The target is a FUR family transcriptional regulator from Aeropyrum.

Target sequence: MDDKQLYQVLNMIRKRGMRLTPQRVALVKYVLGNVEKHESLREIHEKISRDMPGISVSTVYHTLKLLEELGFIKTFEINGKIHIDRPHFHINLHCLDTGKITDMDVDLGGIAEKLGESGLKIRNIIVEVENCDQSQGKHE

Starting minibinder sequence: NRKLLEKLFAQVAQIMEAAAPRIRDEEAYLQKVFAFIKRWMKKNGFSEAEYQRAKASVRKNMGPYVRYATAQN

Folding the sequences together gives this model.
């Protein structure tokens, strides 16, 4: 993510009335540069707190929800924990063996088309898988 | 002391926000912030190594704010 894109996001946050503190700017830059990691709210808070003591979990949560409202990320919940995600449509593979979440880009046109005929929109797709250590990248 | 470091970072953020309308040169401003951190940490008994870690943390995490504020001015 380049500085132009970051500044556009920061300006949109400011226009929504959220104060642009140094901590929030650092958080926004971190989150938008690391969406592919599918980190949880807790993991994000822990990483930012290590380098910037005093940032609250509430600040992290509200900043993430604003970024989602603005369309820059998505959030989803696995086992009661909120995770960040890329805003573009894809499958999230949840490996039950390792707890890892990875992206899978698969054409779901038939499924998406059928749901669209009923006026339904897919928000998220989570596929739980097993045996990840033995078939990483070849299982499909 | 974690409590002292939390106080330091709160004061740094306060100083940076107050100066934001006047930030024109990112590096020059960061050097002023680093001078404040150095004086504060020396006064509170922190080592040079601890100062260097705090300085690196501020540059990594608050540098984007300074660049944004510079671009607005």
């Amino acid at each position: 993510m380049d500085d132009k894109q970051l500044y556009q996001v920061l300006n949109m946050i400011r226009k929504r009335g959220m104060r642009l503190t140094p901590q929030r700017v650092a958080l926004v830059k971190y989150v938008l540069g690391n969406v592919e990691k599918h980190e949880s709210l807790r993991e994000i808070h822990e990483k930012i707190s290590r380098d910037m003591p005093g940032i609250s979990v509430s600040t992290v949560y509200h900043t993430l929800k604003l970024l989602e409202e603005l369309g820059f990320i998505k959030t989803f919940e696995i086992n009661g924990k909120i995770h960040i995600d890329r805003p573009h449509f894809h499958i999230n593979l949840h490996c039950l063996d390792t707890g890892k979440i990875t992206d899978m880009d698969v054409d779901l046109g038939g499924i998406a088309e059928k749901l669209g005929e009923s006026g339904l929109k897919i928000r998220n797709i989570i596929v739980e898988v097993e045996n990840c250590d033995q078939s990483q990248g070849k299982h499909e | 002391n974690r409590k002292l470091l939390e106080k330091l970072f709160a004061q740094v953020a306060q100083i940076m926000e107050a100066a934001a309308p006047r930030i024109r040169d990112e590096e020059a401003y960061l050097q002023k912030v680093f001078a404040f951190i150095k004086r504060w940490m020396k006064k509170n008994g922190f080592s040079e190594a601890e100062y260097q870690r705090a300085k690196a943390s501020v540059r990594k995490n608050m540098g984007p704010y300074v660049r944004y504020a510079t671009a607005q001015n």

Every structure and outcome here comes from computation rather than from a laboratory assay.

The first mutant carries p.Asn61Asp in the binder's third helix, where asparagine rests against the target's Met52. The predicted outcome for engagement of the target is a large improvement, and this mutant becomes the working design. Aspartate keeps the Met52 contact but sits near the like-charged target Asp51, while binder Tyr68 loosens against target Asn11. These contacts do not explain the gain.

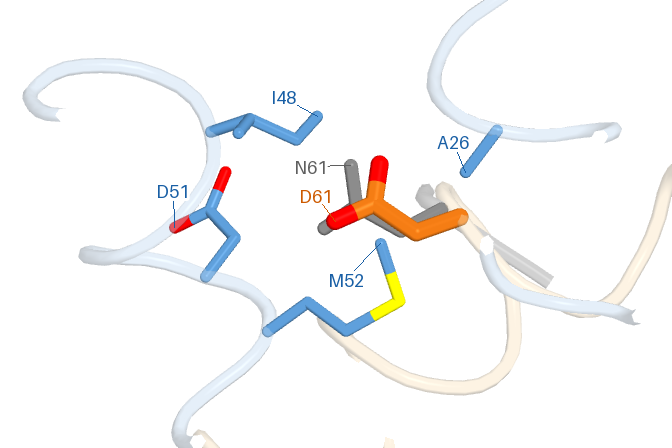
Close-up of p.Asn61Asp, with the old side chain in gray, the new one in orange and target Ala26, Ile48, Asp51 and Met52 in blue. Dashes in these pictures mark polar contacts in a single prediction; the discussion ignores those that don't recur across predictions.

The next mutant combines p.Arg2Leu, p.Met62Ile, p.Tyr68Phe and p.Ala71Ile. Arg2 touches the target's Pro53, Met62 its Pro22 and Met52, and Ala71 grazes its Tyr7. Tyr68 lies against target Tyr7, Leu10 and Leu20 and hydrogen-bonds to Asn11 and Arg14. Together, the mutations sharply lower predicted affinity and are discarded. The binder cannot be placed reliably. Losing the tyrosine hydroxyl may contribute, but no single mutation can be blamed.

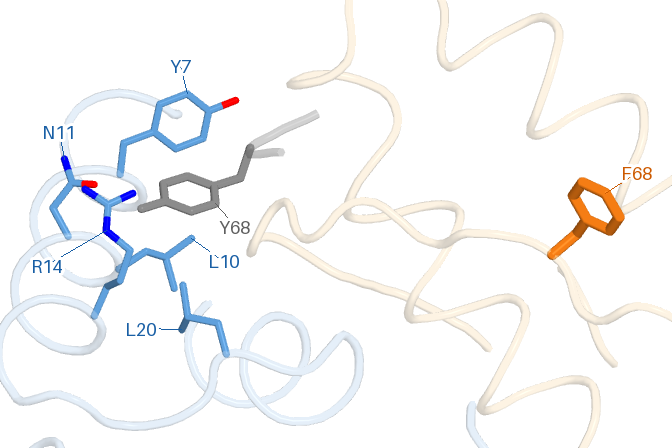
p.Tyr68Phe, overlaid on the earlier pose, with target Tyr7, Leu10, Asn11, Arg14 and Leu20.

Arg2, beside the target's Pro53, and Asp61, against its Met52, change together in p.Arg2Lys and p.Asp61Val. If these are applied, binding is expected to fall steeply, so the working design stands. Lys2 only brushes target Gly54, while Val61 meets target Pro22, Val25 and Ala26. The binder shifts, and its Glu17 loses a salt bridge to target Arg19. The new hydrophobic contacts may come at the expense of the original fit.

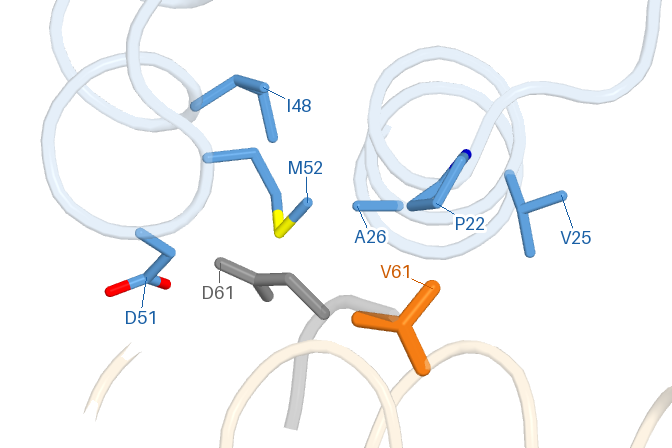
p.Asp61Val with target Pro22, Val25, Ala26, Ile48, Asp51 and Met52.

The mutation p.Ala13Ile enlarges a first-helix residue that sits against the target's Pro22. The takeaway is that predicted binding deteriorates badly, and alanine stays. Isoleucine reaches target Gln23 as well as Pro22, but binder Glu6 loses target Gly54 and binder Phe9 loses target Met52. The bulkier side chain probably pushes the helix away from its other contacts.

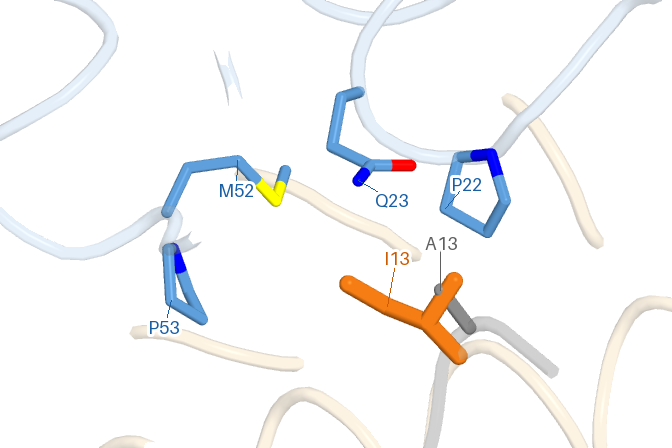
p.Ala13Ile with target Pro22, Gln23, Met52 and Pro53.

Earlier in that helix, p.Leu5Asn replaces a leucine lying against the target's Pro53. Put simply, the modelled binder sticks far less tightly, and the mutation is dropped. No dependable pose emerges. Asparagine is short, polar and poorly suited to helices, so it may both cover the proline less well and unsettle the helix.

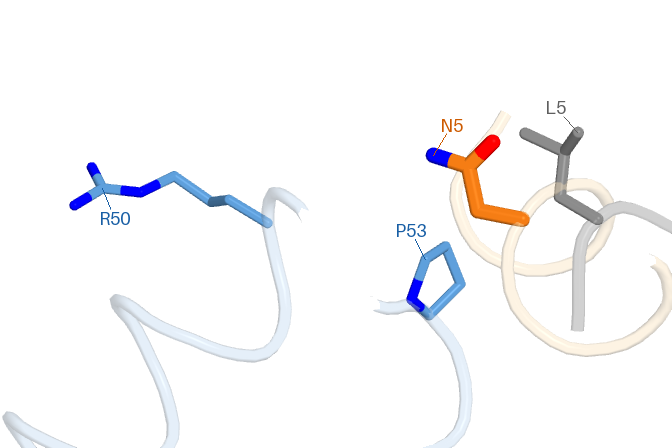
p.Leu5Asn, overlaid on the earlier pose, with target Arg50 and Pro53.

Another mutant brings together p.Glu6Asp, p.Met16Tyr, p.Arg67Gln and p.Gln72Phe. Glu6 contacts the target's Pro53 and Gly54, and Met16 its Pro22. Arg67 forms a salt bridge with target Asp3, and Gln72 a hydrogen bond with target Arg14. On this prediction, the set would make binding much weaker, and it is rejected. The binder's position becomes uncertain. Giving up the charge at 67 and the amide at 72 could matter, though neither is tested alone.

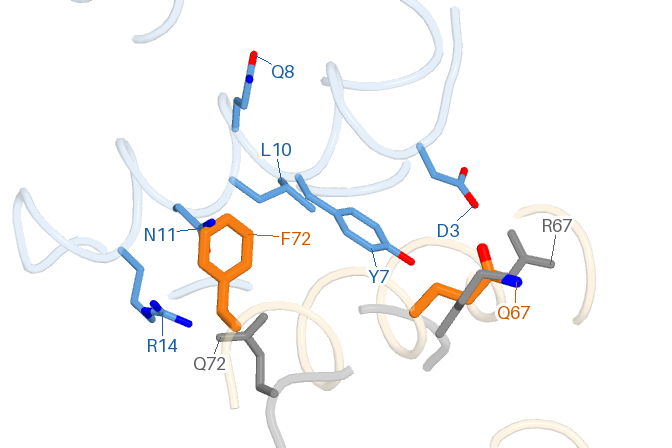
p.Gln72Phe and p.Arg67Gln, overlaid on the earlier pose, with target Asp3, Tyr7, Gln8, Leu10, Asn11 and Arg14.

In a binder loop, p.Arg24Glu reverses the charge of a residue with no steady target contact. The computed outcome is a large loss, so arginine remains. Glutamate makes no steady contact either, leaving the interface without an explanation. An effect on the binder's own fold or overall charge is possible.

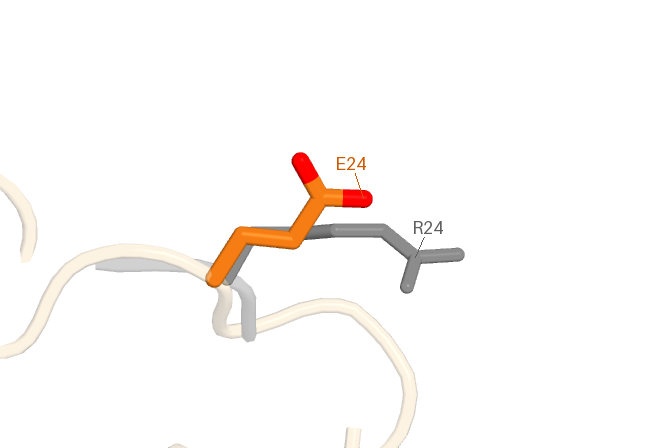
p.Arg24Glu, with no target residue near enough to draw.

Next come p.Glu6Asp, p.Ala13Arg, p.Ser57Glu and p.Tyr65Phe. Glu6 touches the target's Pro53 and Gly54, Ala13 its Pro22, and Ser57 its Asp51, while Tyr65 covers target Leu20, Thr21, Pro22 and Val25. This combination greatly reduces predicted affinity and is set aside. The complex has no trustworthy arrangement. Arginine may crowd position 13, and Glu57 may repel target Asp51, but the effects cannot be separated.

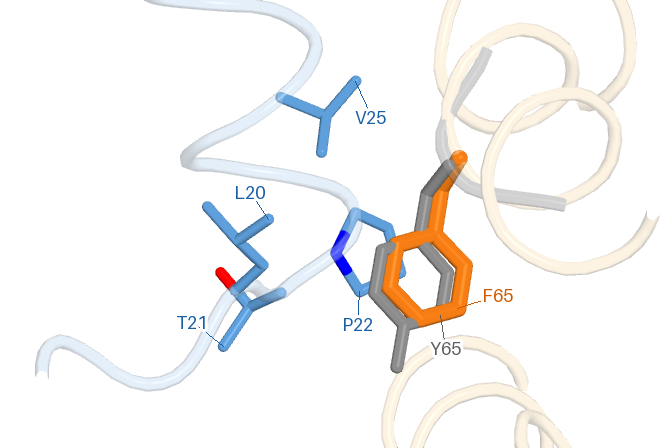
p.Tyr65Phe with target Leu20, Thr21, Pro22 and Val25.

In the binder's second helix, p.Tyr29Phe and p.Trp40Tyr exchange aromatic residues that have no lasting contact with the target. With both applied, binding is expected to go up, and the pair enters the working design. The new residues also stay clear of the target, so contacts do not account for the gain. One or both may help the binder's helices settle together.

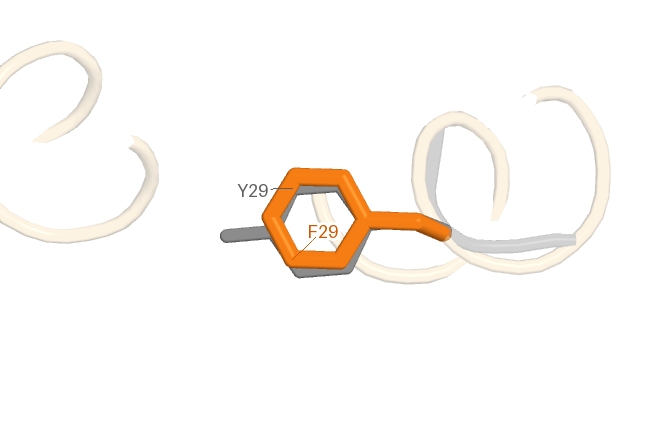
p.Tyr29Phe, with no target residue close enough to show.

The following mutant has p.Leu5Ile, p.Phe9Trp, p.Ala13Gly and p.Asp61Phe. Leu5 touches the target's Pro53, Phe9 its Met52 and Pro53, Ala13 its Pro22, and Asp61 its Met52. Here predicted binding deteriorates severely, and none is kept. The binder moves: Trp9 reaches target Pro22 and Gln23 and hydrogen-bonds to the Pro53 backbone, while Phe61 spreads across target Ala26, Lys29, Asp51 and Met52. Ile5 slides to target Gly54, Gly13 makes only glancing contact, and binder Glu6 and Met16 lose their partners. The larger rings may force a poorer fit overall.

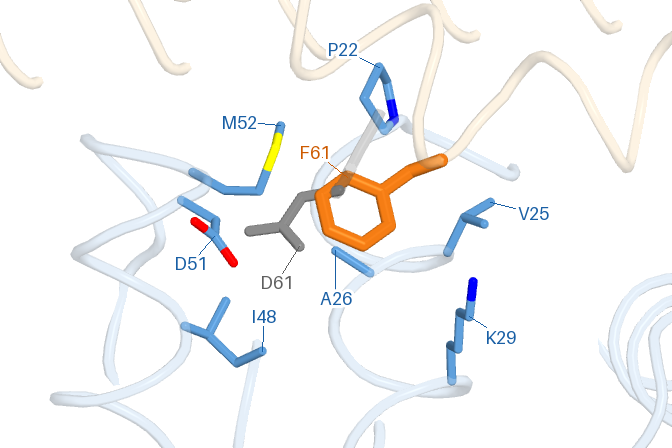
p.Asp61Phe with target Pro22, Val25, Ala26, Lys29, Ile48, Asp51 and Met52.

The mutations p.Glu6Phe, p.Phe9Leu, p.Met16Glu and p.Arg67His are tried together. Glu6 and Phe9 normally cover the target's Met52 to Gly54 loop, Met16 meets its Pro22, and Arg67 pairs with its Asp3. In short, this mutant is predicted to hold the target much less tightly, and the working design is unchanged. No reliable placement is found. Plausible costs include a charge beside the nonpolar proline and a mostly neutral histidine replacing a salt-bridge partner.

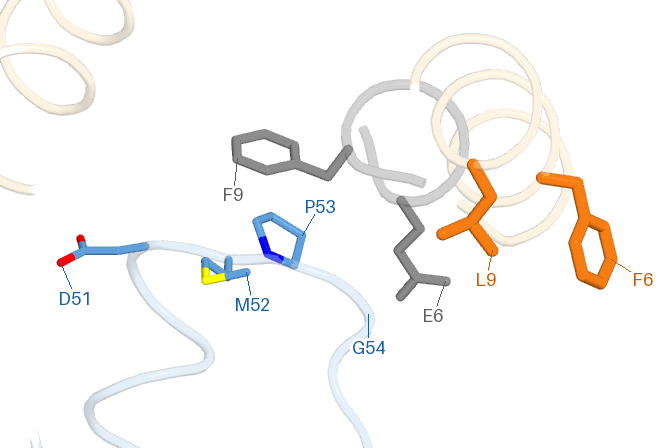
p.Phe9Leu and p.Glu6Phe, overlaid on the earlier pose, with target Asp51, Met52, Pro53 and Gly54.

Along the third helix, a mutant combines p.Met62Glu, p.Pro64Ala, p.Arg67Phe and p.Tyr68Leu. Met62 contacts the target's Pro22 and Met52, Pro64 its Lys29, and Arg67 its Asp3. Tyr68 nestles among target Tyr7, Leu10, Arg14 and Leu20 and hydrogen-bonds to Asn11. As modelled, binding would be far weaker, so the set is abandoned. The binder has no well-defined pose, perhaps because a charge enters a hydrophobic patch just as polar anchors disappear.

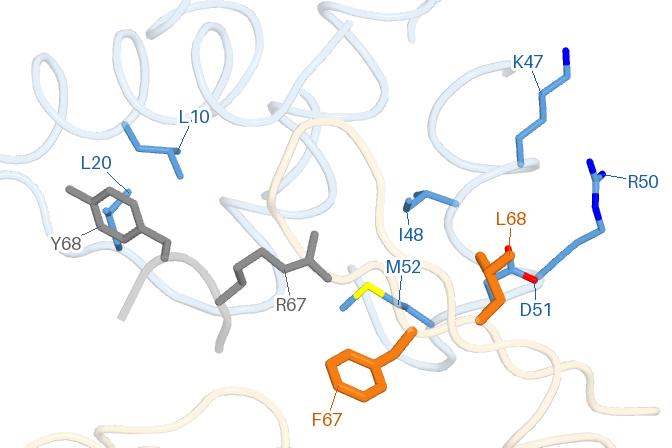
p.Tyr68Leu and p.Arg67Phe, overlaid on the earlier pose, with target Leu10, Leu20, Lys47, Ile48, Arg50, Asp51 and Met52.

Another set comprises p.Phe9Tyr, p.Ala13Glu, p.Arg67Asp and p.Tyr68Phe. Phe9 lies on the target's Met52 and Pro53, Ala13 on its Pro22, Arg67 bridges to its Asp3, and Tyr68 hydrogen-bonds to its Asn11. The predicted result is a heavy loss, and nothing is carried forward. The docking is too uncertain to read contacts from. Asp67 would turn attraction to target Asp3 into repulsion, one of several possible causes.

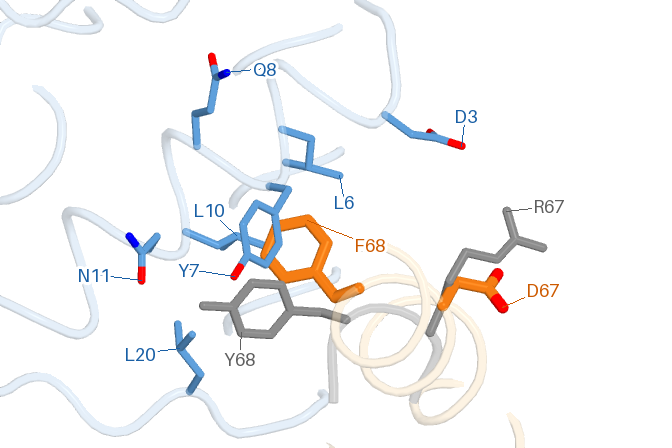
p.Tyr68Phe and p.Arg67Asp with target Asp3, Leu6, Tyr7, Gln8, Leu10, Asn11 and Leu20.

The next mutant carries p.Leu5Gln, p.Arg22Thr, p.Asp61Asn and p.Tyr65Phe. Leu5 touches the target's Pro53, the binder's loop residue Arg22 has no steady partner, Asp61 lies by target Asp51 and Met52, and Tyr65 covers target Leu20, Thr21, Pro22 and Val25. These mutations raise predicted affinity, and all join the working design. Gln5, Asn61 and Phe65 retain their predecessors' nonpolar contacts, Thr22 stays free, and binder Ser57 gains a hydrogen bond to the target's Asp51 backbone. Glutamine, longer and more helix-friendly than asparagine, may explain why position 5 now tolerates a polar residue. Restoring Asn61 removes a like-charge pairing, yet Asp61 alone was strongly favored earlier, so the credit belongs to the combination.

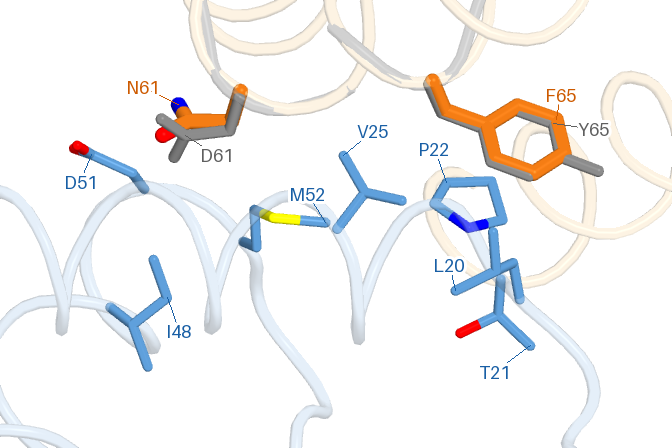
p.Tyr65Phe and p.Asp61Asn with target Leu20, Thr21, Pro22, Val25, Ile48, Asp51 and Met52.

The single mutation p.Phe9Asn removes the ring resting on the target's Met52 and Pro53. If it is applied, binding is expected to go down, so phenylalanine stays. Asparagine only skims target Gln23 and Pro53, and binder Gln5 loses Pro53, although binder Asn61 now touches target Asp51. A small polar group apparently cannot replace the ring's broad nonpolar surface.

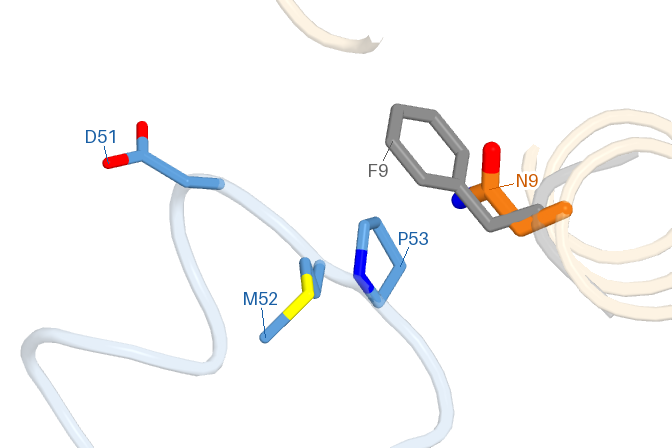
p.Phe9Asn with target Asp51, Met52 and Pro53.

Near the binder's C-terminus, p.Tyr68Val is paired with p.Gln72Ile. Tyr68 contacts the target's Tyr7, Leu10, Asn11, Arg14 and Leu20, hydrogen-bonding to Asn11, while Gln72 hydrogen-bonds to target Arg14. The upshot is that computed binding worsens greatly, and both are rejected. Valine reaches only target Tyr7 and Leu10, and isoleucine merely leans on Arg14. Binder Arg67 gains contact with target Tyr7, but this seems not to offset the lost reach and hydrogen bonds.

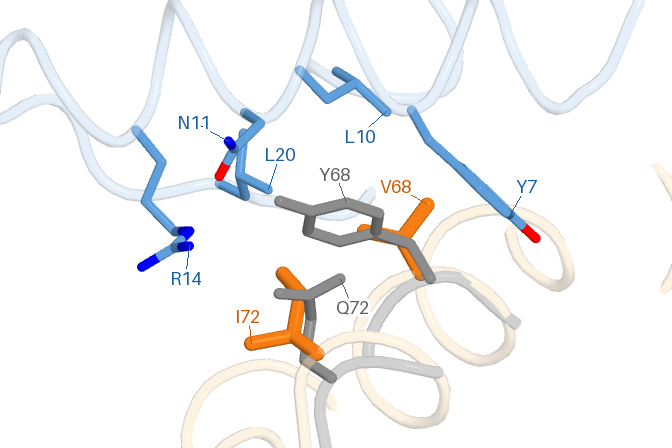
p.Tyr68Val and p.Gln72Ile with target Tyr7, Leu10, Asn11, Arg14 and Leu20.

The mutation p.Ala13Leu revisits the alanine against the target's Pro22. Put simply, the binder is predicted to stick far less tightly, and alanine is retained. Leucine adds contact with target Gln23, and binder Asn61 gains a hydrogen bond to target Asp51, but binder Phe65 loses target Leu20. As with isoleucine, extra bulk here probably disturbs the fit elsewhere.

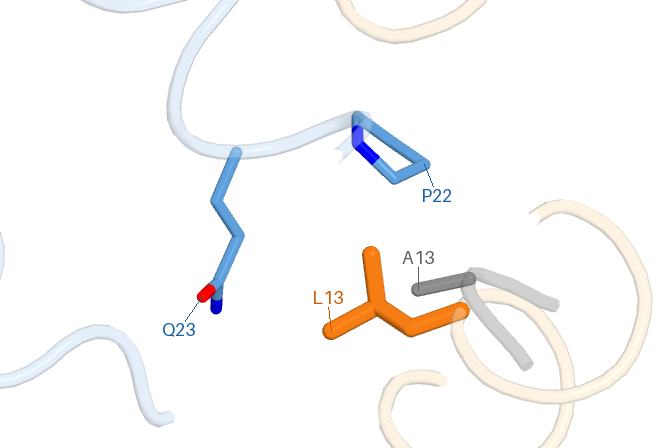
p.Ala13Leu with target Pro22 and Gln23.

The best design overall, predicted to bind far better than the start and with a confidently modelled interface, carries p.Leu5Gln, p.Arg22Thr, p.Tyr29Phe, p.Trp40Tyr and p.Tyr65Phe, with position 61 back at asparagine.

Final sequence: NRKLQEKLFAQVAQIMEAAAPTIRDEEAFLQKVFAFIKRYMKKNGFSEAEYQRAKASVRKNMGPFVRYATAQN

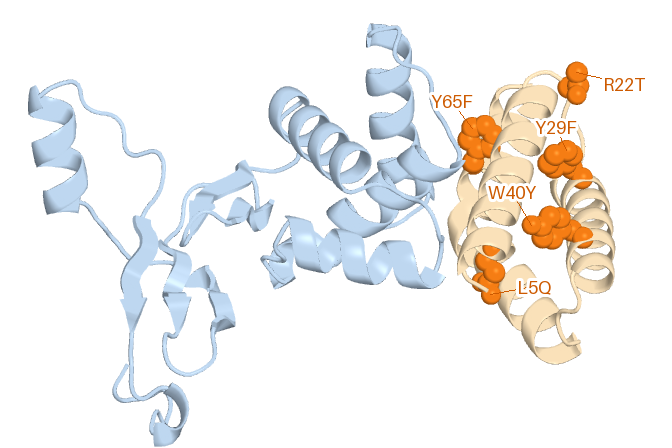
The final complex, with the target in pale blue, the binder in pale orange and side chains differing from the start as orange spheres.

For this target, the predictions favor a close nonpolar fit around its Pro22, Met52 and Pro53, supplied by the binder's first and third helices. Single mutations support a small alanine at binder position 13 and a large hydrophobic ring at 9. Binder Met16, Met62 and Phe65 complete the patch, while position 5 accepts leucine or glutamine and position 61 asparagine or aspartate.

Around this patch, the favored design pairs binder Glu17 with target Arg19, Lys60 and Ser57 with target Asp51, and Arg67 with target Asp3. Binder Tyr68 offers both a ring and a hydroxyl to the target surface around Asn11, and Gln72 hydrogen-bonds to target Arg14. None of these residues was changed alone, so their individual importance is inferred.

The predictions disfavor bulk at binder position 13, asparagine at 5 or 9, glutamate at 24, and combinations that put hydrophobic residues at 61 or strip the polar groups from 67, 68 and 72. Conservative aromatic exchanges away from the interface can help, whereas added contacts tend to fare poorly when they displace existing ones.